Researcher: The target is cytidylate kinase: MEKFTITITREFGSLGRSIAKELSRELGVEFYDRDIVEEVAKKLNLPVSTVSEEEEKSKQSFLPRMFPLGTDEAYIQDIIFDVQKGIIQDLAKKSSCILVGRCSDYLLEKEKNNINIFIYAPYEKRLENCVNTLGMTEGEAKRMIASVDKARNAYHKKYAGYFPGDPEHKNLMIDSSLLGVTGTAKLIAEIVRQLFGE

The starting design is an 89-residue minibinder: GDEEIEAELARLLEEAKAEFSAVLNSDDPVEIQGKKVLELLPKYLYPIFSLIIIGHAESLIDSEIIDQWAQLFPEVFAELGRKQREAAQ

In silico complex, binder last:
């Protein structure tokens, strides 16, 4: 099988991360999740890029006393994004992999054998997934769907210039409720095998 | 392994301390010191993130060496902020 990359953007509650994990198993490749760069940056006391609107509002007051006058947290966030870009591009150069979020669709769009995928589901199905699969209350689920999708859209718009579900930048857009996690992962794996396996 | 990555993070920390100190102790105007500090960030952030992520050393995120790195950046920015406030008076 030729070297390939798969990027996954998704709506909250569409189980896109679960699909990425199953796809990693089906294809025998690593997947890299959104959070490790953000986790390291937080541990280093650096401003993180927006993940949600609530975090975006906190970020605006995050480290005002620590930065030089005339330099804002957005500049530091841009530095962190550029570092992340290098890491994602190094991962993609090293081996076949699956990358979830972090504008990887934008960062890898010129890579040979890259497939940009968007995982979505109807709102009612996303709510069901949050309650029944992710263990949330209905109230928590509604808040998380609204805030996380808004933050993902804002982050992606800021750095890529388009939203995570923009069809002009996707090779494949799949409603995960049609086949479920396993079925969606098997479908994507078959597409990859047809494109890069022979 | 994690031990080699921890040692490299420690080596880089000493290098970073020296470089940030040289900028902050230079004769440059405070605006230039600030610009140089910000230019040094990717030089050190890239290997930190790369060593942890690509090196599979996520266990080090809560380690003493990362705590020491976490102290460095606020100290540098606070010193720069203090100098800027003094220059504005």
């Amino acid at each position: 099988m030729e070297k390939f990359t798969i990027t996954i953007t998704r709506e909250f509650g569409s189980l896109g991360r679960s699909i990425a994990k199953e796809l990693s198993r089906e294809l025998g490749v690593e997947f890299y999740d959104r959070d490790i760069v953000e986790e390291v940056a937080k541990k280093l006391n650096l401003p993180v890029s927006t993940v949600s609107e609530e975090e975006e509002k906190s970020k605006q007051s995050f480290l005002p006393r620590m930065f030089p006058l005339g330099t804002d947290e957005a500049y530091i966030q841009d530095i962190i994004f550029d570092v992340q870009k290098g890491i994602i591009q190094d991962l993609a150069k090293k081996s076949s992999c699956i990358l979830v979020g972090r504008c990887s669709d934008y960062l890898l769009e010129k890579e040979k054998n890259n497939i940009n995928i968007f995982i979505y589901a109807p709102y009612e199905k996303r709510l069901e997934n949050c309650v029944n699969t992710l263990g949330m209350t209905e109230g928590e689920a509604k808040r998380m769907i609204a805030s996380v999708d808004k933050a993902r859209n804002a982050y992606h718009k800021k750095y890529a210039g388009y939203f995570p579900g923009d069809p002009e930048h996707k090779n494949l857009m799949i409603d995960s409720s049609l086949l479920g996690v396993t079925g969606t992962a098997k479908l994507i794996a078959e597409i990859v095998r047809q494109l890069f396996g022979e | 392994g994690d031990e080699e990555i921890e040692a490299e993070l420690a080596r880089l920390l000493e290098e970073a301390k020296a470089e940030f100190s040289a900028v902050l102790n230079s004769d440059d105007p405070v605006e230039i010191q600030g610009k140089k500090v910000l230019e040094l960030l990717p030089k050190y952030l890239y290997p930190i993130f790369s060593l942890i992520i690509i090196g599979h050393a996520e266990s080090l995120i809560d380690s003493e060496i990362i705590d020491q790195w976490a102290q460095l950046f606020p100290e540098v920015f606070a010193e720069l902020g203090r100098k800027q406030r003094e220059a504005a008076q």

Where do they meet?

Modeller: The binder's second helix lies against a hydrophobic, largely helical target surface that includes Val37, Val40, Leu44, Ile79, Val83 and Ile87. A binder loop reaches target Lys43, and the third helix meets target loops around Asn45 and Pro68. Every structure and outcome here is a computed prediction, with no laboratory measurement behind it.

Researcher: The first variant makes the binder replacements E58L and F73N. Glu58 touches target Ile36, and Phe73 rests against target Leu44 and Leu46. What happens?

Modeller: The pair is predicted to be severely damaging, so the starting design remains the incumbent, the best so far. No reliable binding arrangement emerges. Putting polar asparagine beside two leucines may be costly, but either replacement could be responsible.

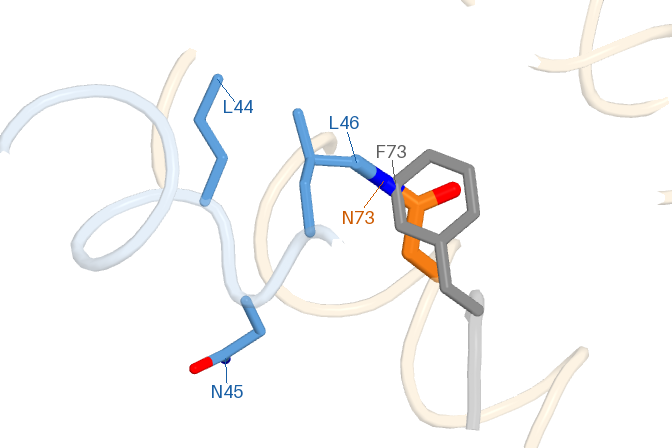
Binder replacement F73N is shown with target Leu44, Asn45 and Leu46, with the old side chain gray, the new one orange and target residues blue. The close-ups each come from a single predicted structure, whose polar contacts are dashed; the text goes by what most predictions agree on, which may be fewer bonds.

Researcher: What about S21A with Q84A? Ser21, in the first helix, has no steady target partner, while Gln84, in the third, hydrogen-bonds to the backbone of target Leu69.

Modeller: They are predicted to be tolerated, without displacing the incumbent. Ala84 touches target Pro68, and binder Ile53 gains target Tyr32. The hydrogen bond seems dispensable, or the new contacts offset its loss.

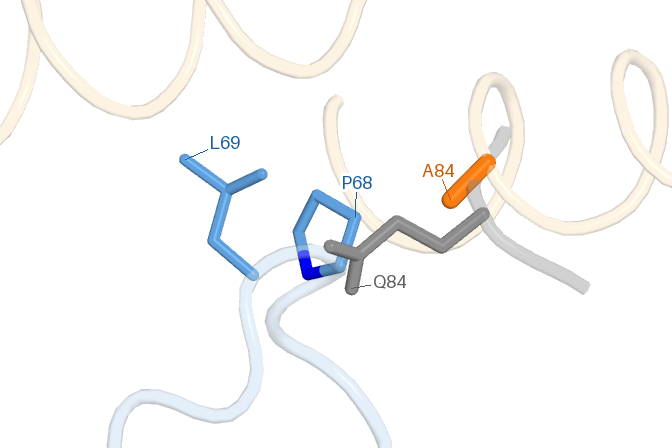
Q84A is shown with target Pro68 and Leu69.

Researcher: And A70L? This third-helix alanine sits against target Leu44 and makes a backbone hydrogen bond to target Asn45.

Modeller: Predicted affinity is lower. Leu70 touches target Lys43 and Leu44, but the hydrogen bond disappears, as do contacts elsewhere with target Val37, Val40 and Leu46. A small side chain probably lets the helix sit closer.

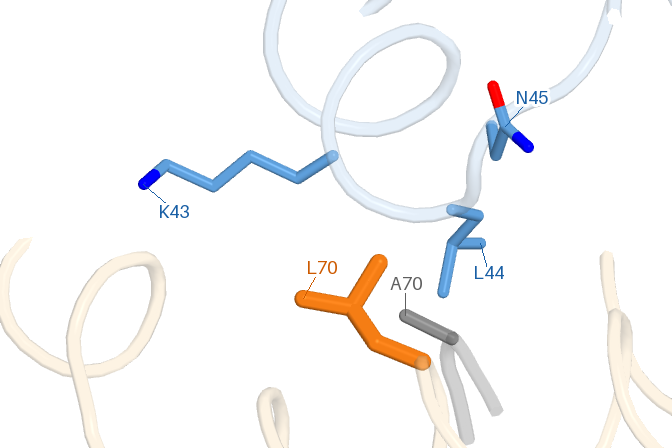
A70L is shown with target Lys43, Leu44 and Asn45.

Researcher: How does Q84M fare, replacing the glutamine bonded to target Leu69?

Modeller: It is predicted to strengthen binding, and this variant becomes the incumbent. Met84 meets target Met66, while binder Leu80 leaves target Pro68. Hydrophobic contact between two flexible methionines may more than repay the hydrogen bond.

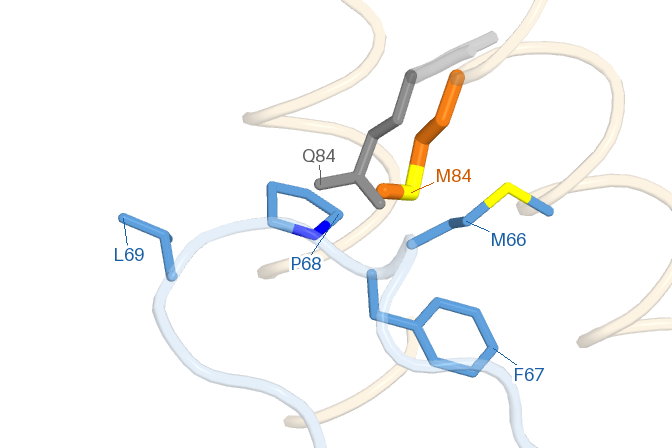
Q84M is shown with target Met66, Phe67, Pro68 and Leu69.

Researcher: Next come Y46F and F77L. Tyr46, in the second helix, covers target Val83, Gly86 and Ile87 and hydrogen-bonds to Asp90. Phe77, in the third, currently touches target Phe62 and Phe67.

Modeller: That is a large predicted loss. Phe46 keeps only target Val83, Leu77 meets target Met66 and Phe67, and binder Phe73 and Pro74 lose their contacts. Removing the hydroxyl that bonds to Asp90 plausibly matters, though the two effects cannot be separated.

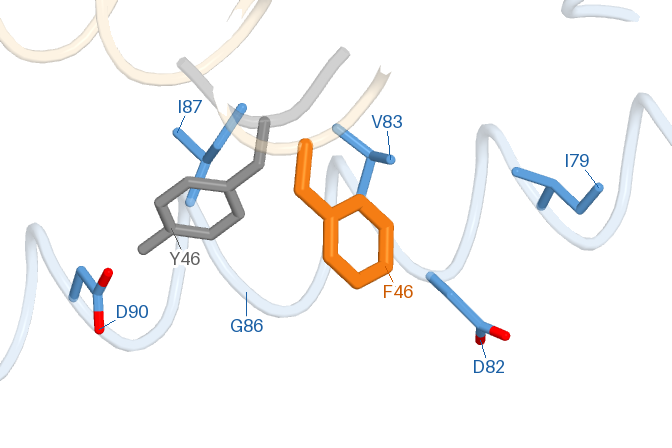
Y46F is shown with target residues including Val83, Gly86, Ile87 and Asp90.

Researcher: What does R85I do? Arg85, in the third helix, has no lasting contact with the target.

Modeller: This variant is expected to be a much weaker binder. Ile85 has no steady partner either, yet binder Phe73 and Pro74 lose target Leu44, Asn45 and Leu46. Local contacts do not explain this; perhaps the lost charge or the beta-branched side chain unsettles the helix.

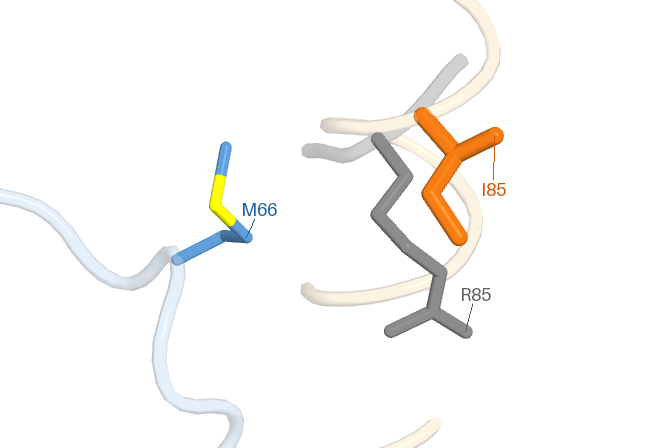
R85I is shown with target Met66.

Researcher: And S50P, where a second-helix serine just grazes target Ile87?

Modeller: It is predicted to weaken binding. Pro50 makes no steady contact, the binder shifts, and its Tyr46 loses the hydrogen bond to target Asp90. Proline lacks the backbone amide hydrogen a helix uses, so it probably distorts this central segment.

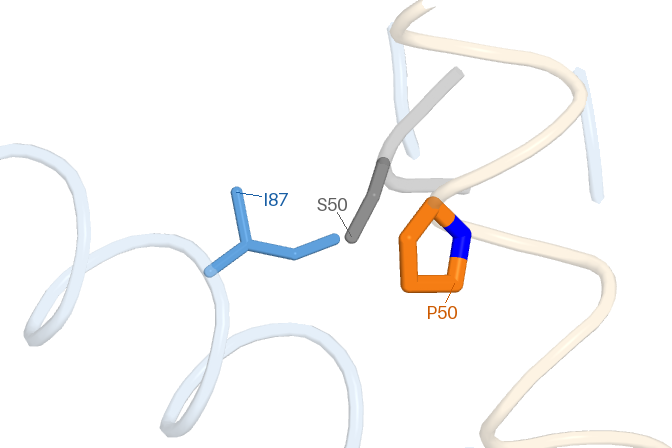
S50P is shown with target Ile87.

Researcher: Another variant combines V30I and F77M. Val30, in the second helix, has no regular target partner, and Phe77 lies against target Phe62 and Phe67.

Modeller: Predicted affinity is far lower. Ile30 stays unengaged and Met77 touches target Met66, while binder Met84 loses that same partner and binder Phe73 loses target Leu46. Losing aromatic packing is a plausible cause, although V30I could disturb the binder's own fold.

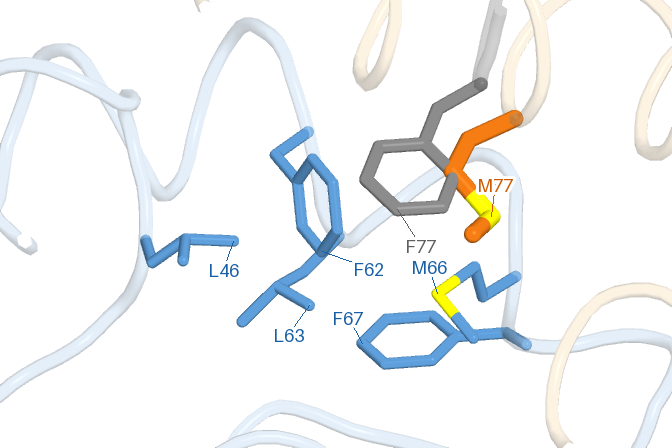
F77M is shown with target residues including Phe62, Met66 and Phe67.

Researcher: What about I54E with M84Q? Ile54, in the second helix, touches target Leu91, and Met84 touches target Met66.

Modeller: The pair is predicted to be advantageous and gives the new incumbent. Glu54 keeps target Leu91 and adds a salt bridge to Lys94, while Gln84 only brushes the target loop. With glutamine restored, I54E is the sole difference from the start, so it accounts for the predicted gain over that design. Glutamate likely suits this spot by offering carbons to the leucine and a charge to the lysine.

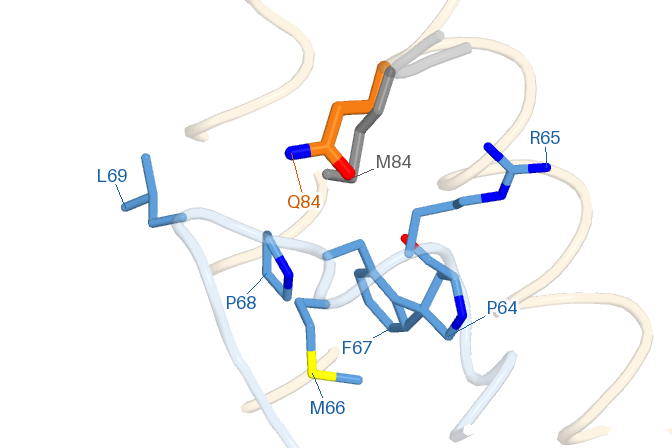
M84Q is shown with the target stretch from Pro64 to Leu69.

Researcher: Then E54F and F77Y? Glu54 has those two partners, and Phe77 now contacts target Phe67.

Modeller: Together they are predicted to be strongly damaging. Phe54 touches target Asp90, Leu91 and Lys94 but cannot form the salt bridge. Tyr77 meets target Met66 and Phe67, and binder Phe49 loses target Ile80. An aromatic ring probably serves those charged neighbours poorly, though the added hydroxyl at position 77 may contribute.

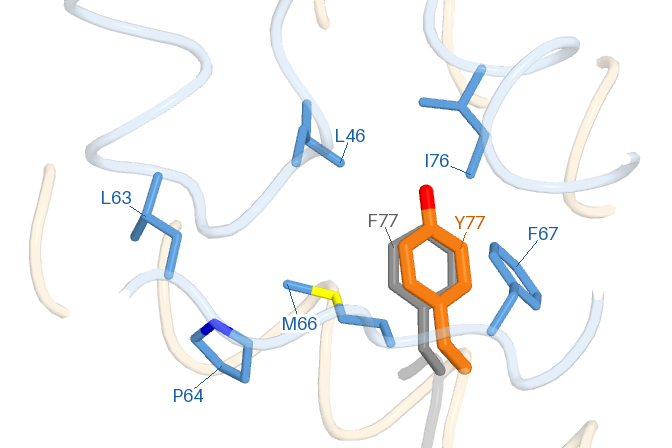
F77Y is shown with target residues including Met66, Phe67 and Ile76.

Researcher: D62T replaces the loop aspartate that forms a salt bridge with target Lys43. How does it compare?

Modeller: It brings a predicted loss. Thr62 has no steady partner, and binder Phe73 loses target Leu46. As the only replacement, it suggests that the charge pair helps hold the loop against the target.

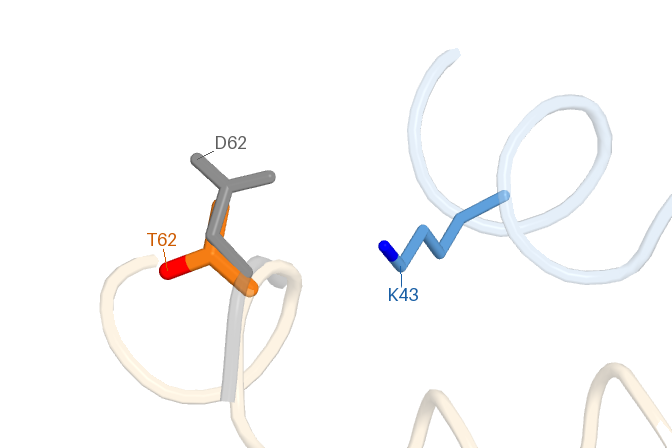
D62T is shown with target Lys43.

Researcher: And D67V with L80A? Neither third-helix residue consistently touches the target in the incumbent.

Modeller: Predicted affinity is essentially unchanged, and the incumbent stays. Neither new side chain engages the target. Binder Phe73 and Pro74 lose target Leu46 and Asn45 respectively, so those contacts alone probably do not explain the earlier large losses.

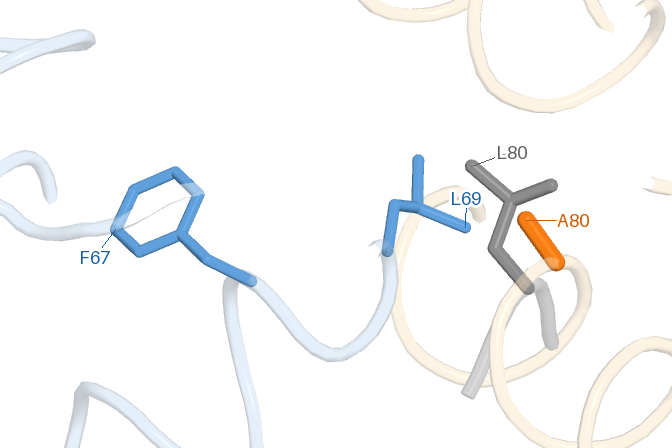
L80A is shown with target Phe67 and Leu69.

Researcher: What about P42A and I53L, both in the second helix? Pro42 touches target Ile79, and Ile53 touches target Tyr32 and Val37.

Modeller: This variant is expected to be a stronger binder and takes over as incumbent. Ala42 skims target Ile79 and Val83, and Leu53 keeps both partners. Binder Leu38 gains target Ile79, while binder Phe77 loses target Phe67. Both new residues favor helices more than their predecessors, which may explain the result, but neither can be credited alone.

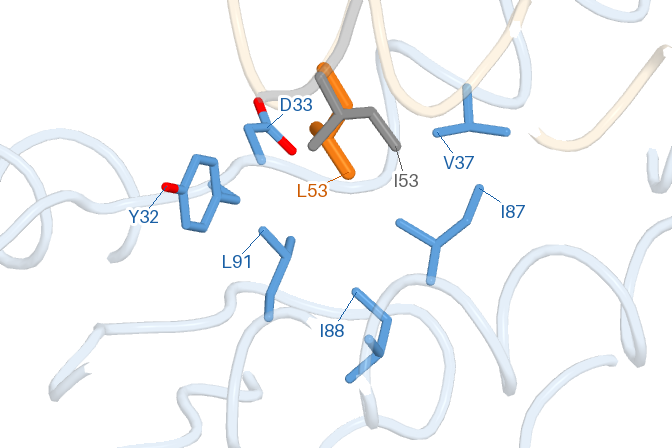
I53L is shown with target residues including Tyr32, Val37 and Ile87.

Researcher: How about L38Y with L53V? Leu38, in the second helix, lies against target Tyr75 and Ile79, and Leu53 against target Tyr32 and Val37.

Modeller: They are predicted to weaken binding. Tyr38 keeps its partners and adds target Ile76 and a hydrogen bond to the backbone of target Asp72, but Val53 loses target Val37. The shorter valine may leave a gap, or the tyrosine may fit less well than its contacts suggest.

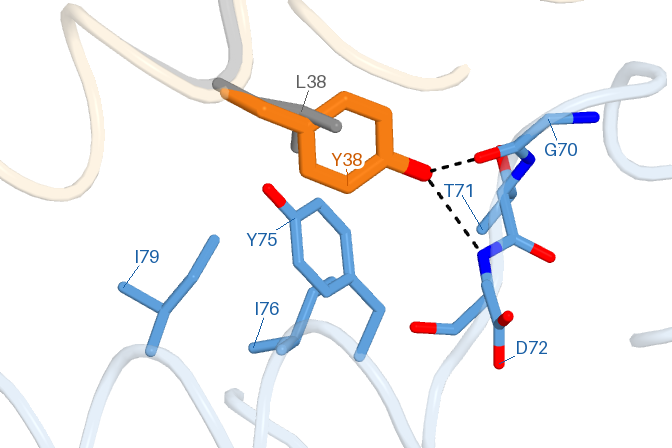
L38Y is shown with target residues including Asp72, Tyr75, Ile76 and Ile79.

Researcher: And L38W with E54I? Leu38 again starts on target Tyr75 and Ile79, and Glu54 on target Leu91 and Lys94.

Modeller: Predicted affinity is lower. Trp38 spreads onto target Pro68, Thr71 and Ile76 as well, while Ile54 keeps Leu91 without the salt bridge. Binder Leu41 and Phe49 lose target Ile76 and Ile87 respectively. The missing charge may be the cost, or the bulky ring may displace its neighbours.

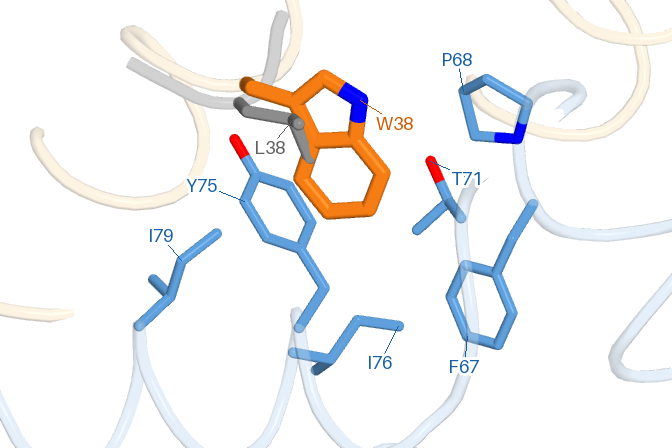
L38W is shown with target residues including Pro68, Thr71, Tyr75, Ile76 and Ile79.

Researcher: Which design is best overall?

Modeller: The one carrying P42A, I53L and I54E, which has a confidently modelled interface and is expected to be a much stronger binder than the start: GDEEIEAELARLLEEAKAEFSAVLNSDDPVEIQGKKVLELLAKYLYPIFSLILEGHAESLIDSEIIDQWAQLFPEVFAELGRKQREAAQ

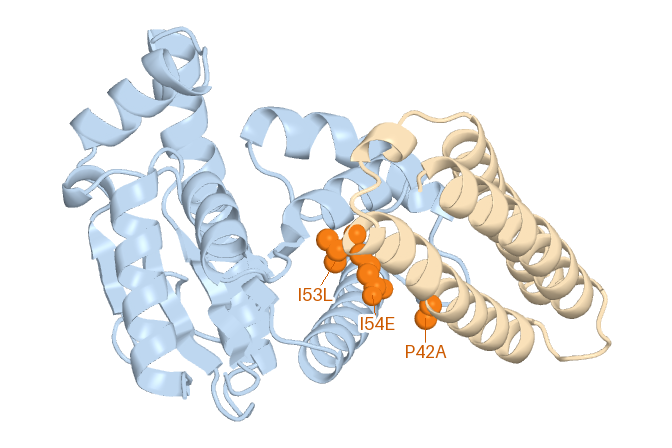
The final complex is shown with the target pale blue, the binder pale orange and side chains that differ from the start as orange spheres.

Researcher: What does this target want from a binder?

Modeller: The predictions favor a regular helix with a hydrophobic face. Binder Phe49 sits centrally among target Val37, Val40, Ala41, Ile80, Val83 and Ile87, flanked by binder Leu45, Ile48 and Ile52, though no variant tests these positions. Alanine at 42 with leucine at 53 is favored, as is a small residue at 70.

Around that core, they favor matched polar partners: binder Glu54 for target Lys94, binder Asp62 for target Lys43, and probably binder Tyr46 for target Asp90. Binder Leu38, Glu58, Phe73 and Phe77 look worth keeping, although that evidence comes from paired replacements. Position 84 is more permissive.

They disfavor proline at 50, isoleucine in place of Arg85, and giving up either lysine salt bridge. Larger rings at 38 add contacts without a predicted gain in the pairs tried, so extra contact alone is a poor guide.